Substitutions in a minibinder against a Bacteroidota inorganic pyrophosphatase

The surface that the binder covers on this Bacteroidota inorganic pyrophosphatase consists of a helix and several neighboring loops, with aromatic and aliphatic side chains set among polar ones. The binder has 88 residues and meets this surface with its third and fourth helices. All structures and outcomes described here are computed, and none is measured.

Target sequence: MKYTLHPWHGAHYGDHQPQVVNALIEIPQGSNCKYEIDKVTGLLRLDRVIYSSFHYPINYGFIPQTLGEDKDPLDILVMCSEPIQPLCLVTATVIGNMQMIDSGEKDDKIIAVASTDPSVNHIRDIDAIPAHFFAVLKNYFEQYKVLENKKVLIDDFQSKEIAYRIITDAIARYKLNYSEKQATHK

Starting binder sequence: GLTEEELEEIVNRLLDLYINDEEKLHEALYEYDEDEVIDQILFFLFRRIKEEAKKGSEDAARLMEVANQFIDFAMKLWFERQLEERRQ

This is the structural model for those sequences.
């Protein structure tokens, strides 16, 4: 991959997947701005500024060189005691999955902790996370969409073993669809 | 745990502090520093915000701001406690 600064194709998912992956952050925790990586250019795009709403409850991004069933990179939510700058590559320990139904389609969001943050890097399972944090996630994704007259339902919070399978499948799906673009990580 | 009436009183107090004295709001959040109490207040806040939003009430946006501050407080407290437990 020469000249690839594209975060989806040019960064790698990590050498210790599925238990530890690289996460490319798009949206810092606490943000009023919805950022996303432009699929064509790889640049960070401001999708919109969110007024009079809940702040992003967690650092939000994707795992590079993965493809979800929705044809987008696999999303990851990274718990960290600090907001993580956009375009930052973060080593993340996988602890579970949040399954949502967005407009009738399944949408998985991997839940992880920042591996280099000593406040959370001992956590191995979602059972160690306070119940109100999951309530905040559920409220954000369901309530935010209600204010835009859309329907999102958080279906379940799932174990890390389920998350591992989702990650492994997304890596395989990416390789099947993008094999010539993925040539360079050794 | 807290009754419905107690939760309503707490949320109304936090909303009043947000409107009238935001410095006192920040101080008052420390009165609710136990996980179980935080859980109850947040669930009640989310329900109350939905109710006010359905009425078109200005209080929906104000309660969202109270909730943002309370969530930030609760998560910062939790992270700090994780670090303290590891510093033995």
């Amino acid at each position: 991959m020469k000249y690839t600064l594209h975060p989806w194709h040019g960064a790698h998912y990590g050498d210790h997947q599925p238990q530890v992956v690289n996460a490319l952050i798009e949206i810092p925790q606490g943000s009023n701005c919805k950022y996303e990586i432009d699929k064509v250019t790889g640049l960070l795009r401001l999708d919109r500024v969110i007024y009079s709403s809940f702040h992003y409850p967690i650092n939000y991004g994707f795992i590079p060189q993965t493809l979800g069933e929705d044809k987008d990179p696999l999303d990851i939510l990274v718990m960290c005691s600090e907001p993580i700058q956009p375009l930052c590559l973060v080593t993340a320990t996988v602890i579970g999955n949040m399954q949502m139904i967005d407009s009738g389609e399944k949408d998985d969001k991997i839940i992880a902790v920042a591996s280099t943050d000593p406040s959370v890097n001992h956590i191995r399972d979602i059972d160690a996370i306070p119940a109100h944090f999951f309530a905040v996630l559920k409220n954000y994704f369901e309530q935010y969409k209600v204010l835009e007259n859309k329907k999102v339902l958080i279906d379940d919070f799932q174990s890390k073993e389920i998350a591992y399978r989702i990650i492994t499948d997304a890596i395989a799906r990416y390789k099947l669809n993008y094999s010539e673009k993925q040539a360079t990580h050794k | 745990g807290l009754t419905e009436e107690e939760l309503e009183e707490i949320v109304n107090r936090l909303l009043d502090l947000y409107i009238n004295d935001e410095e006192k709001l920040h101080e008052a959040l420390y009165e609710y520093d136990e996980d179980e109490v935080i859980d109850q207040i947040l669930f009640f806040l989310f329900r109350r915000i939905k109710e006010e939003a359905k009425k078109g009430s200005e209080d929906a946006a104000r309660l969202m701001e109270v909730a943002n501050q309370f969530i930030d407080f609760a998560m910062k407290l939790w992270f700090e406690r994780q670090l303290e437990e590891r510093r033995q």

At the start, binder helix 3 lies along target His132 to Asn139, while helix 4 reaches the loops around target Phe54, Ser81 and Ser119. Each trial modifies the running best, initially the starting design, and is compared with it.

Trial 1 puts glutamate in place of Phe43 and serine in place of Ile71, and predicted affinity is about unchanged. Both helices give up a hydrophobic contact: Glu43 does not keep the phenyl ring's hold on target Ala135, and Ser71 only grazes target Val136. Hydrogen bonds elsewhere are both gained and lost, which may even out. Neither substitution is kept.

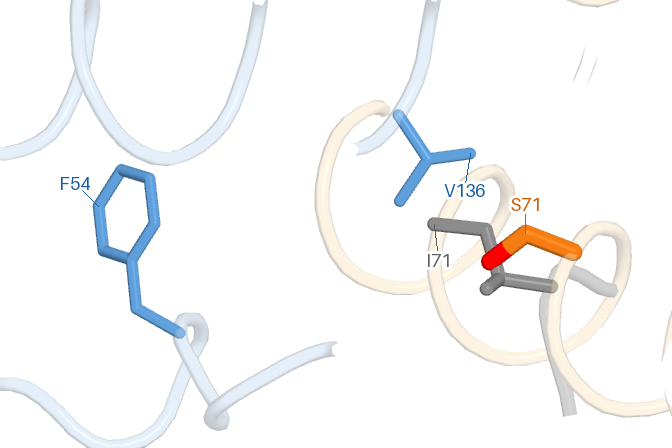
Serine in place of Ile71 near target Phe54 and Val136, with the old side chain gray, the new one orange and target residues blue. Here and below, any dashes link polar atoms that lie close in one sampled model; the text counts only contacts that most of the models share.

Trial 2, with histidine in place of Asp35 and valine in place of Met75, is strongly disfavored by the calculation. Asp35 sits at the edge of target His132, and Met75 rests on target Phe133, which a short, branched valine might not reach. The variant cannot be placed on the target with confidence, however, so contacts cannot explain the result or apportion it.

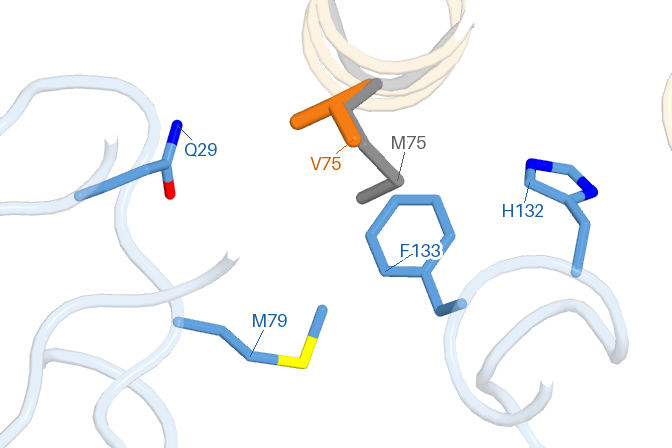
Valine in place of Met75, with target Gln29, Met79, His132 and Phe133.

In trial 3, serine in place of Ile71, now alone, makes little difference to predicted affinity. Contact with target Val136 again fades, and binder Asp39, Phe46 and Asn68 each lose an interaction. New hydrogen bonds from binder Asp72 to target His55 and from binder Arg86 to target His122 may compensate. The starting design remains the running best.

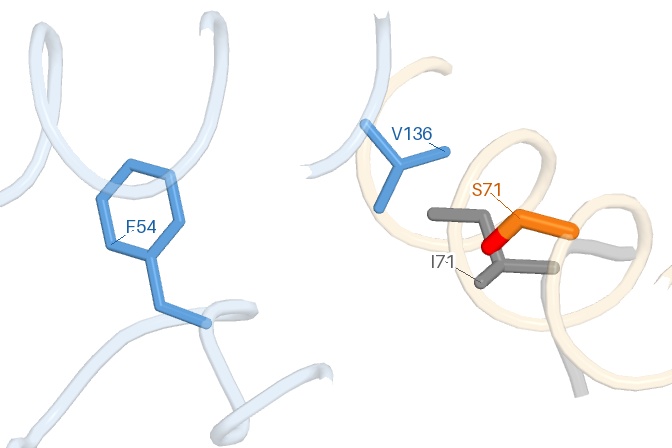
Serine in place of Ile71, beside target Phe54 and Val136.

Trial 4 combines lysine in place of Ile71 with glycine in place of Leu83, and predicted affinity falls sharply. Lys71 still lies against target Val136, but glycine has no side chain to cover target Pro118 and Ser119 as leucine does, and it tends to loosen a helix. Binder Asn68 also loses its hold on target His55. Either substitution could be responsible, and both are dropped.

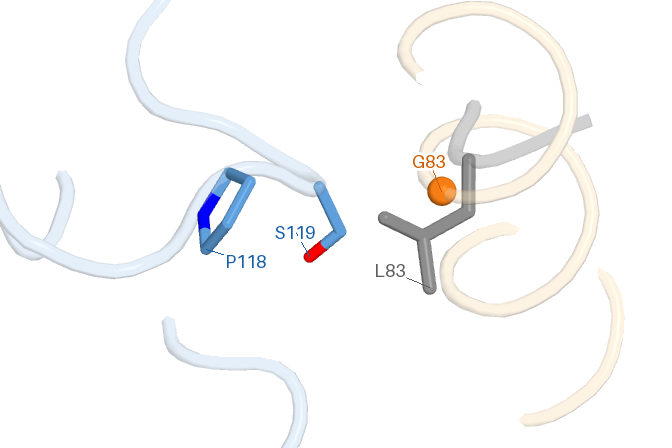
Glycine in place of Leu83, with target Pro118 and Ser119.

Tyrosine in place of Phe46 and histidine in place of Glu65, paired in trial 5, are expected to hurt binding. Tyr46 keeps target Ala135, Val136 and Asn139 but loses Phe54, while His65 settles against target Ser53. Binder Asn68 loses its bond to the target His55 backbone. The added hydroxyl may suit this largely nonpolar spot poorly, although the trial does not isolate it.

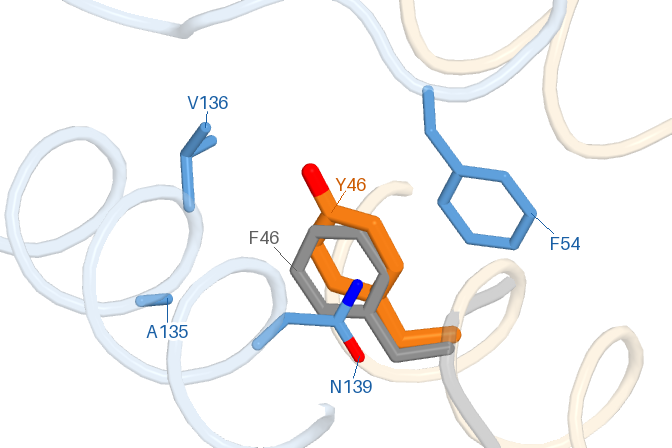
Tyrosine in place of Phe46, among target Phe54, Ala135, Val136 and Asn139.

Glycine in place of Glu65, in trial 6, is neither favored nor disfavored by the calculation. The glutamate in helix 4 only brushes target Ser53, so its removal appears to cost little. It is nevertheless retained.

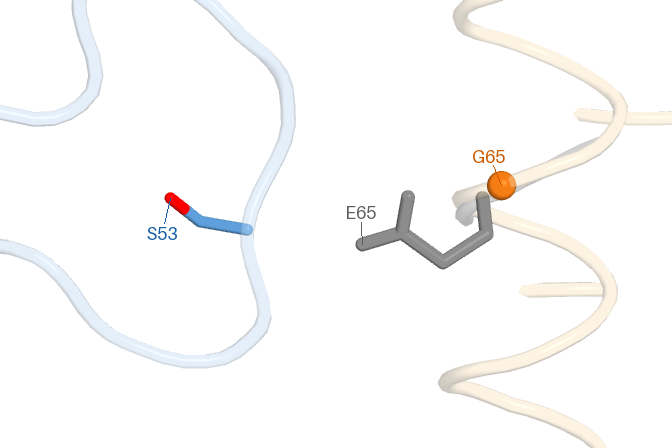
Glycine in place of Glu65, near target Ser53.

With asparagine in place of Asp35 in trial 7, predicted affinity falls. A marginal contact with target His132 disappears, which hardly explains the result. Since the two side chains are similar in size, the negative charge may matter, either near the histidine or at the start of helix 3.

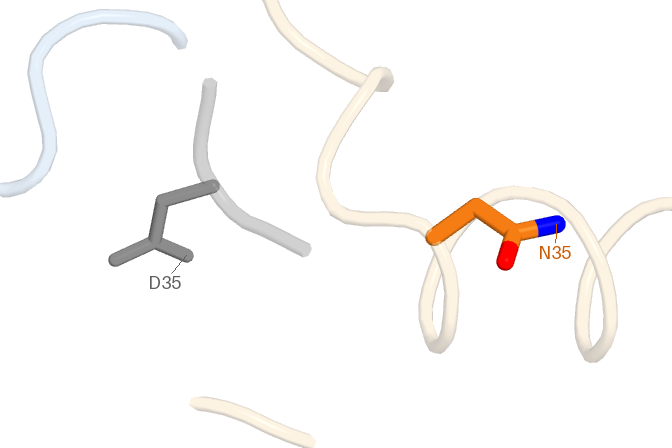
Asparagine in place of Asp35, with the old binder laid onto the new pose and no target residue close enough to draw.

Trial 8 introduces arginine in place of Met64 and is favored by the calculation. The methionine in helix 4 lies against target Ser53 and Phe54. Arginine keeps the Phe54 contact and adds a hydrogen bond to the backbone of target Ser52, while binder Asn68 gains another bond to target His55. A long side chain with a donor at its tip seems suited to a loop offering both a ring and exposed backbone. This design becomes the running best.

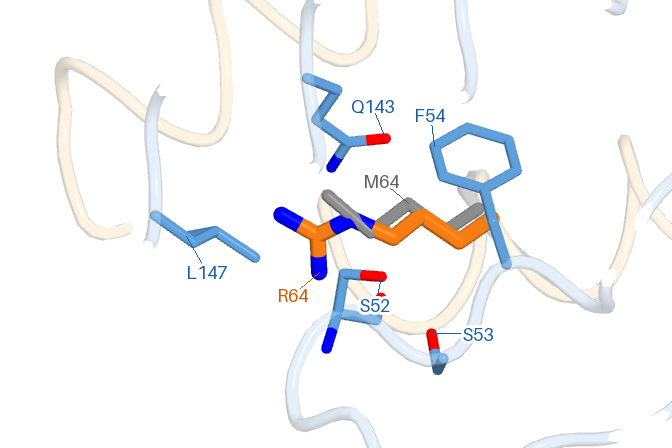
Arginine in place of Met64, with target Ser52, Ser53, Phe54, Gln143 and Leu147.

In trial 9, serine in place of Ile71 on the Arg64 design is expected to hurt binding. Contact with target Val136 dwindles, binder Phe46 and Ile49 leave target Phe54, and binder Asp39 loses a bond to target His132. Unlike in trials 1 and 3, no new bonds appear, which may explain why a previously tolerated substitution now has a cost. Ile71 stays.

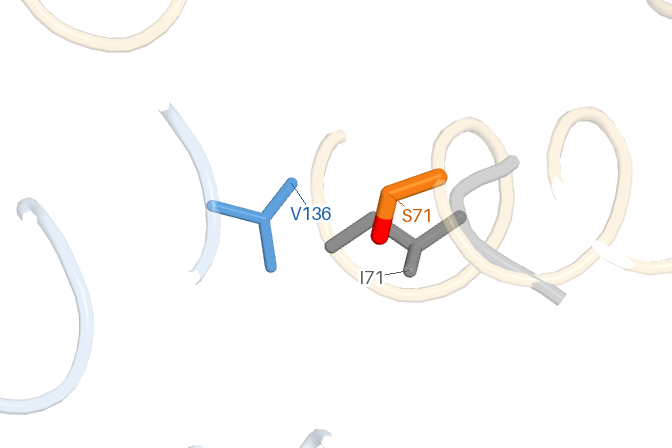
Serine in place of Ile71, next to target Val136.

Trial 10 tests aspartate in place of Asn12 and leaves predicted affinity essentially level. The position is in helix 1, where neither side chain makes lasting contact with the target. The substitution is not kept.

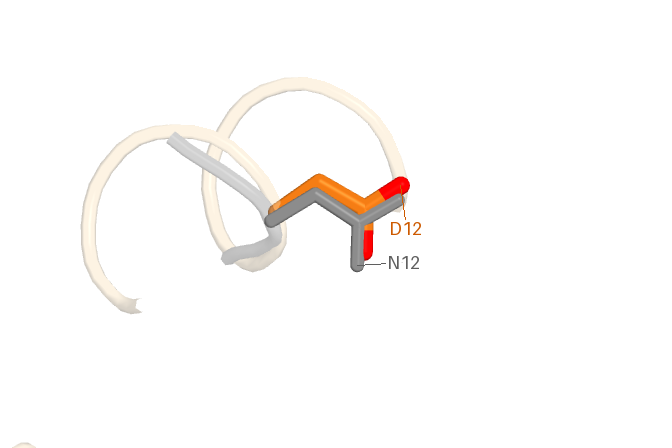
Aspartate in place of Asn12, with no target residue close enough to draw.

For tyrosine in place of Asp35, in trial 11, predicted affinity falls. In the running best the aspartate rests against target His132, whereas the larger ring scarcely reaches it. Together with trial 7, this suggests a preference for the carboxylate, which neither an amide nor added bulk replaces.

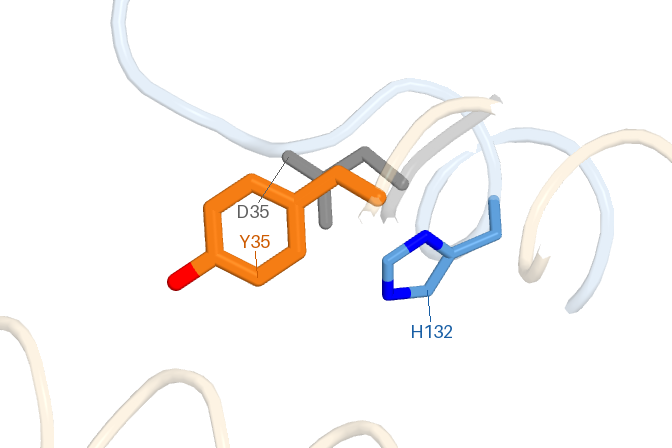
Tyrosine in place of Asp35, beside target His132.

Lysine in place of Asn68, in trial 12, is expected to hurt binding severely. The asparagine in helix 4 forms hydrogen bonds to the backbone of target Ser53 and His55 and to the His55 side chain, and it lies against Phe54. Lysine merely leans on His55, and binder Phe46 and Ile49 also lose Phe54. A compact amide both donates and accepts hydrogen bonds, which a long amine cannot imitate, so Asn68 probably anchors this loop.

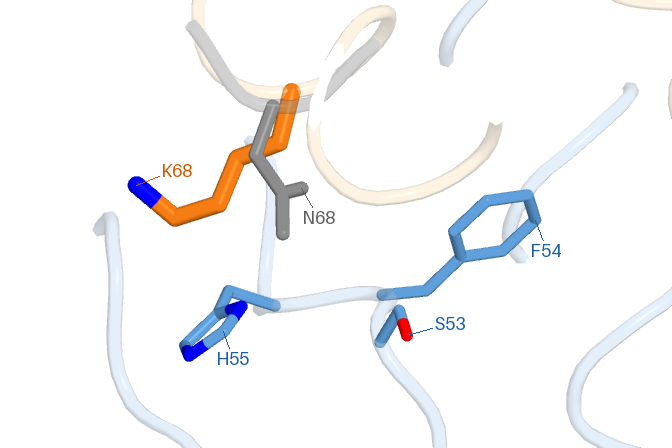
Lysine in place of Asn68, with target Ser53, Phe54 and His55.

Trial 13 has serine in place of Asp39, with no appreciable change in predicted affinity. Serine still touches target His132 and bonds to its backbone, but the bond to the histidine side chain is gone. That bond and the charge therefore seem dispensable at this position in helix 3. The running best is unchanged.

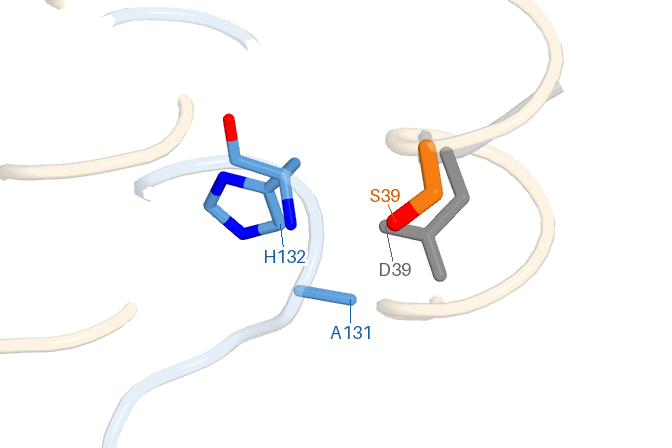
Serine in place of Asp39, near target Ala131 and His132.

With leucine in place of Asp39 in trial 14, predicted affinity rises. Leucine gives up both hydrogen bonds to target His132 but covers that residue and target Ala131, and binder Asp35 now bonds to the histidine. Binder Leu42 loses target His132, and binder Phe46 loses target Ala135. Nonpolar coverage appears to be worth more at position 39 than the original bonds, and Leu39 joins Arg64 in the running best.

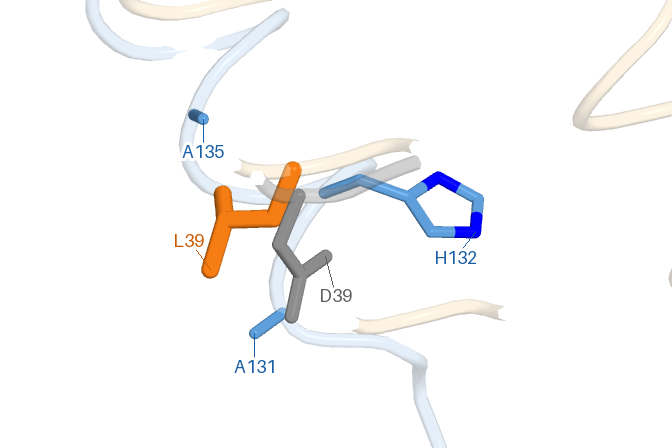
Leucine in place of Asp39, with target Ala131, His132 and Ala135.

Trial 15 places glutamate in place of Ala61 and is disfavored by the calculation. Alanine has no lasting target contact, and glutamate gains a hydrogen bond to target Ser53. However, binder Arg64 loses its bond to the target Ser52 backbone, and binder Asn68 loses its bonds to target His55. The new carboxylate may draw Arg64 away or shift the loop, disrupting more than it adds. Ala61 stays.

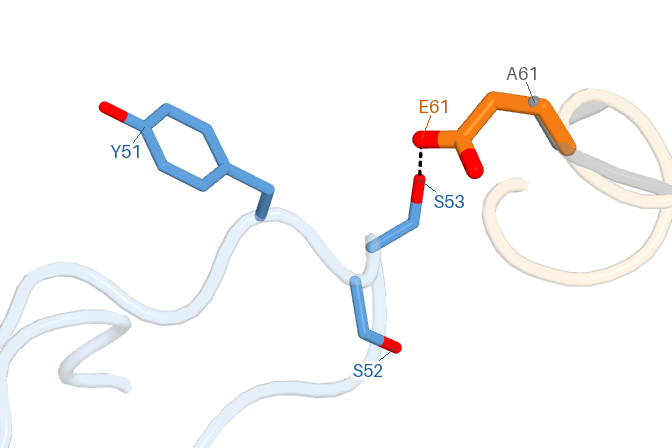
Glutamate in place of Ala61, beside target Tyr51, Ser52 and Ser53.

In trial 16, glutamine in place of Phe43 and glutamine in place of Met75 are together expected to help binding. Gln43 gives up the contact with target Ala135. Gln75 keeps methionine's contact with target Phe133 and adds hydrogen bonds to target Gln29 and the Pro57 backbone, while binder Asp35 now touches target Pro130. An amide of similar reach to methionine plausibly satisfies polar groups around the ring, but neither substitution is tested alone. Both are carried forward.

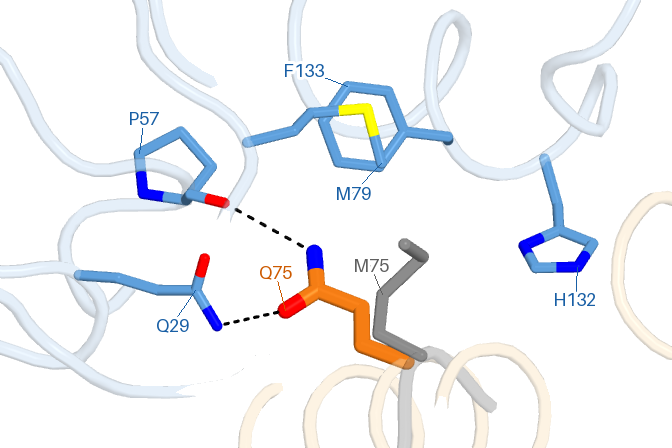
Glutamine in place of Met75, with target Gln29, Pro57, Met79, His132 and Phe133.

Lysine in place of Arg86, in trial 17, has a negligible effect on predicted affinity. At the end of helix 4, both side chains bond to the target Pro118 backbone and Asn121 and lie against target His122. Either long, positively charged donor seems adequate, and Arg86 is retained.

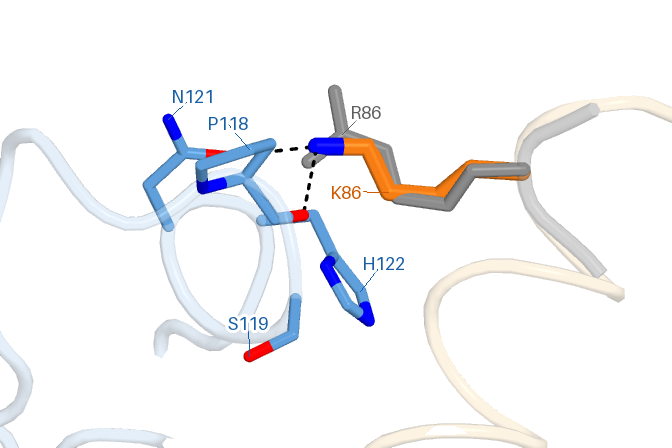
Lysine in place of Arg86, with target Pro118, Ser119, Asn121 and His122.

The best design overall is that of trial 16, carrying Leu39, Gln43, Arg64 and Gln75. Its interface is modeled with confidence, and its predicted affinity is far above that of the start.

Final binder sequence: GLTEEELEEIVNRLLDLYINDEEKLHEALYEYDEDEVILQILQFLFRRIKEEAKKGSEDAARLREVANQFIDFAQKLWFERQLEERRQ

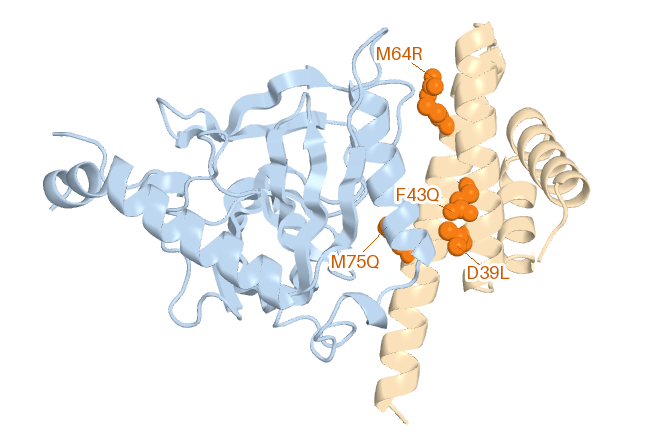
The final complex, with the target pale blue, the binder pale orange and the side chains that differ from the start as orange spheres.

At the target loop from Ser52 to His55, the predictions favor hydrogen bonds to the backbone, supplied by binder Arg64 and Asn68. They favor nonpolar cover for target Phe54 and Val136, provided by binder Phe46 and Ile71. Around target His132, they favor aspartate at binder position 35 and leucine at 39. Glutamine at 75, favored together with glutamine at 43, combines contact with target Phe133 and bonding to nearby polar groups. Binder Trp78 and Phe79, never varied, cover the patch around target Met79 and Val120, with Leu83 alongside and either arginine or lysine at 86.

The predictions disfavor lysine at binder position 68, glutamate at 61, asparagine or tyrosine at 35, and serine at 71 once Arg64 is present. Val75, Gly83, Tyr46 and their partner substitutions are disfavored only as pairs. Overall, the calculation favors side chains that add bonds or nonpolar coverage while leaving the network around target Phe54 and His55 intact.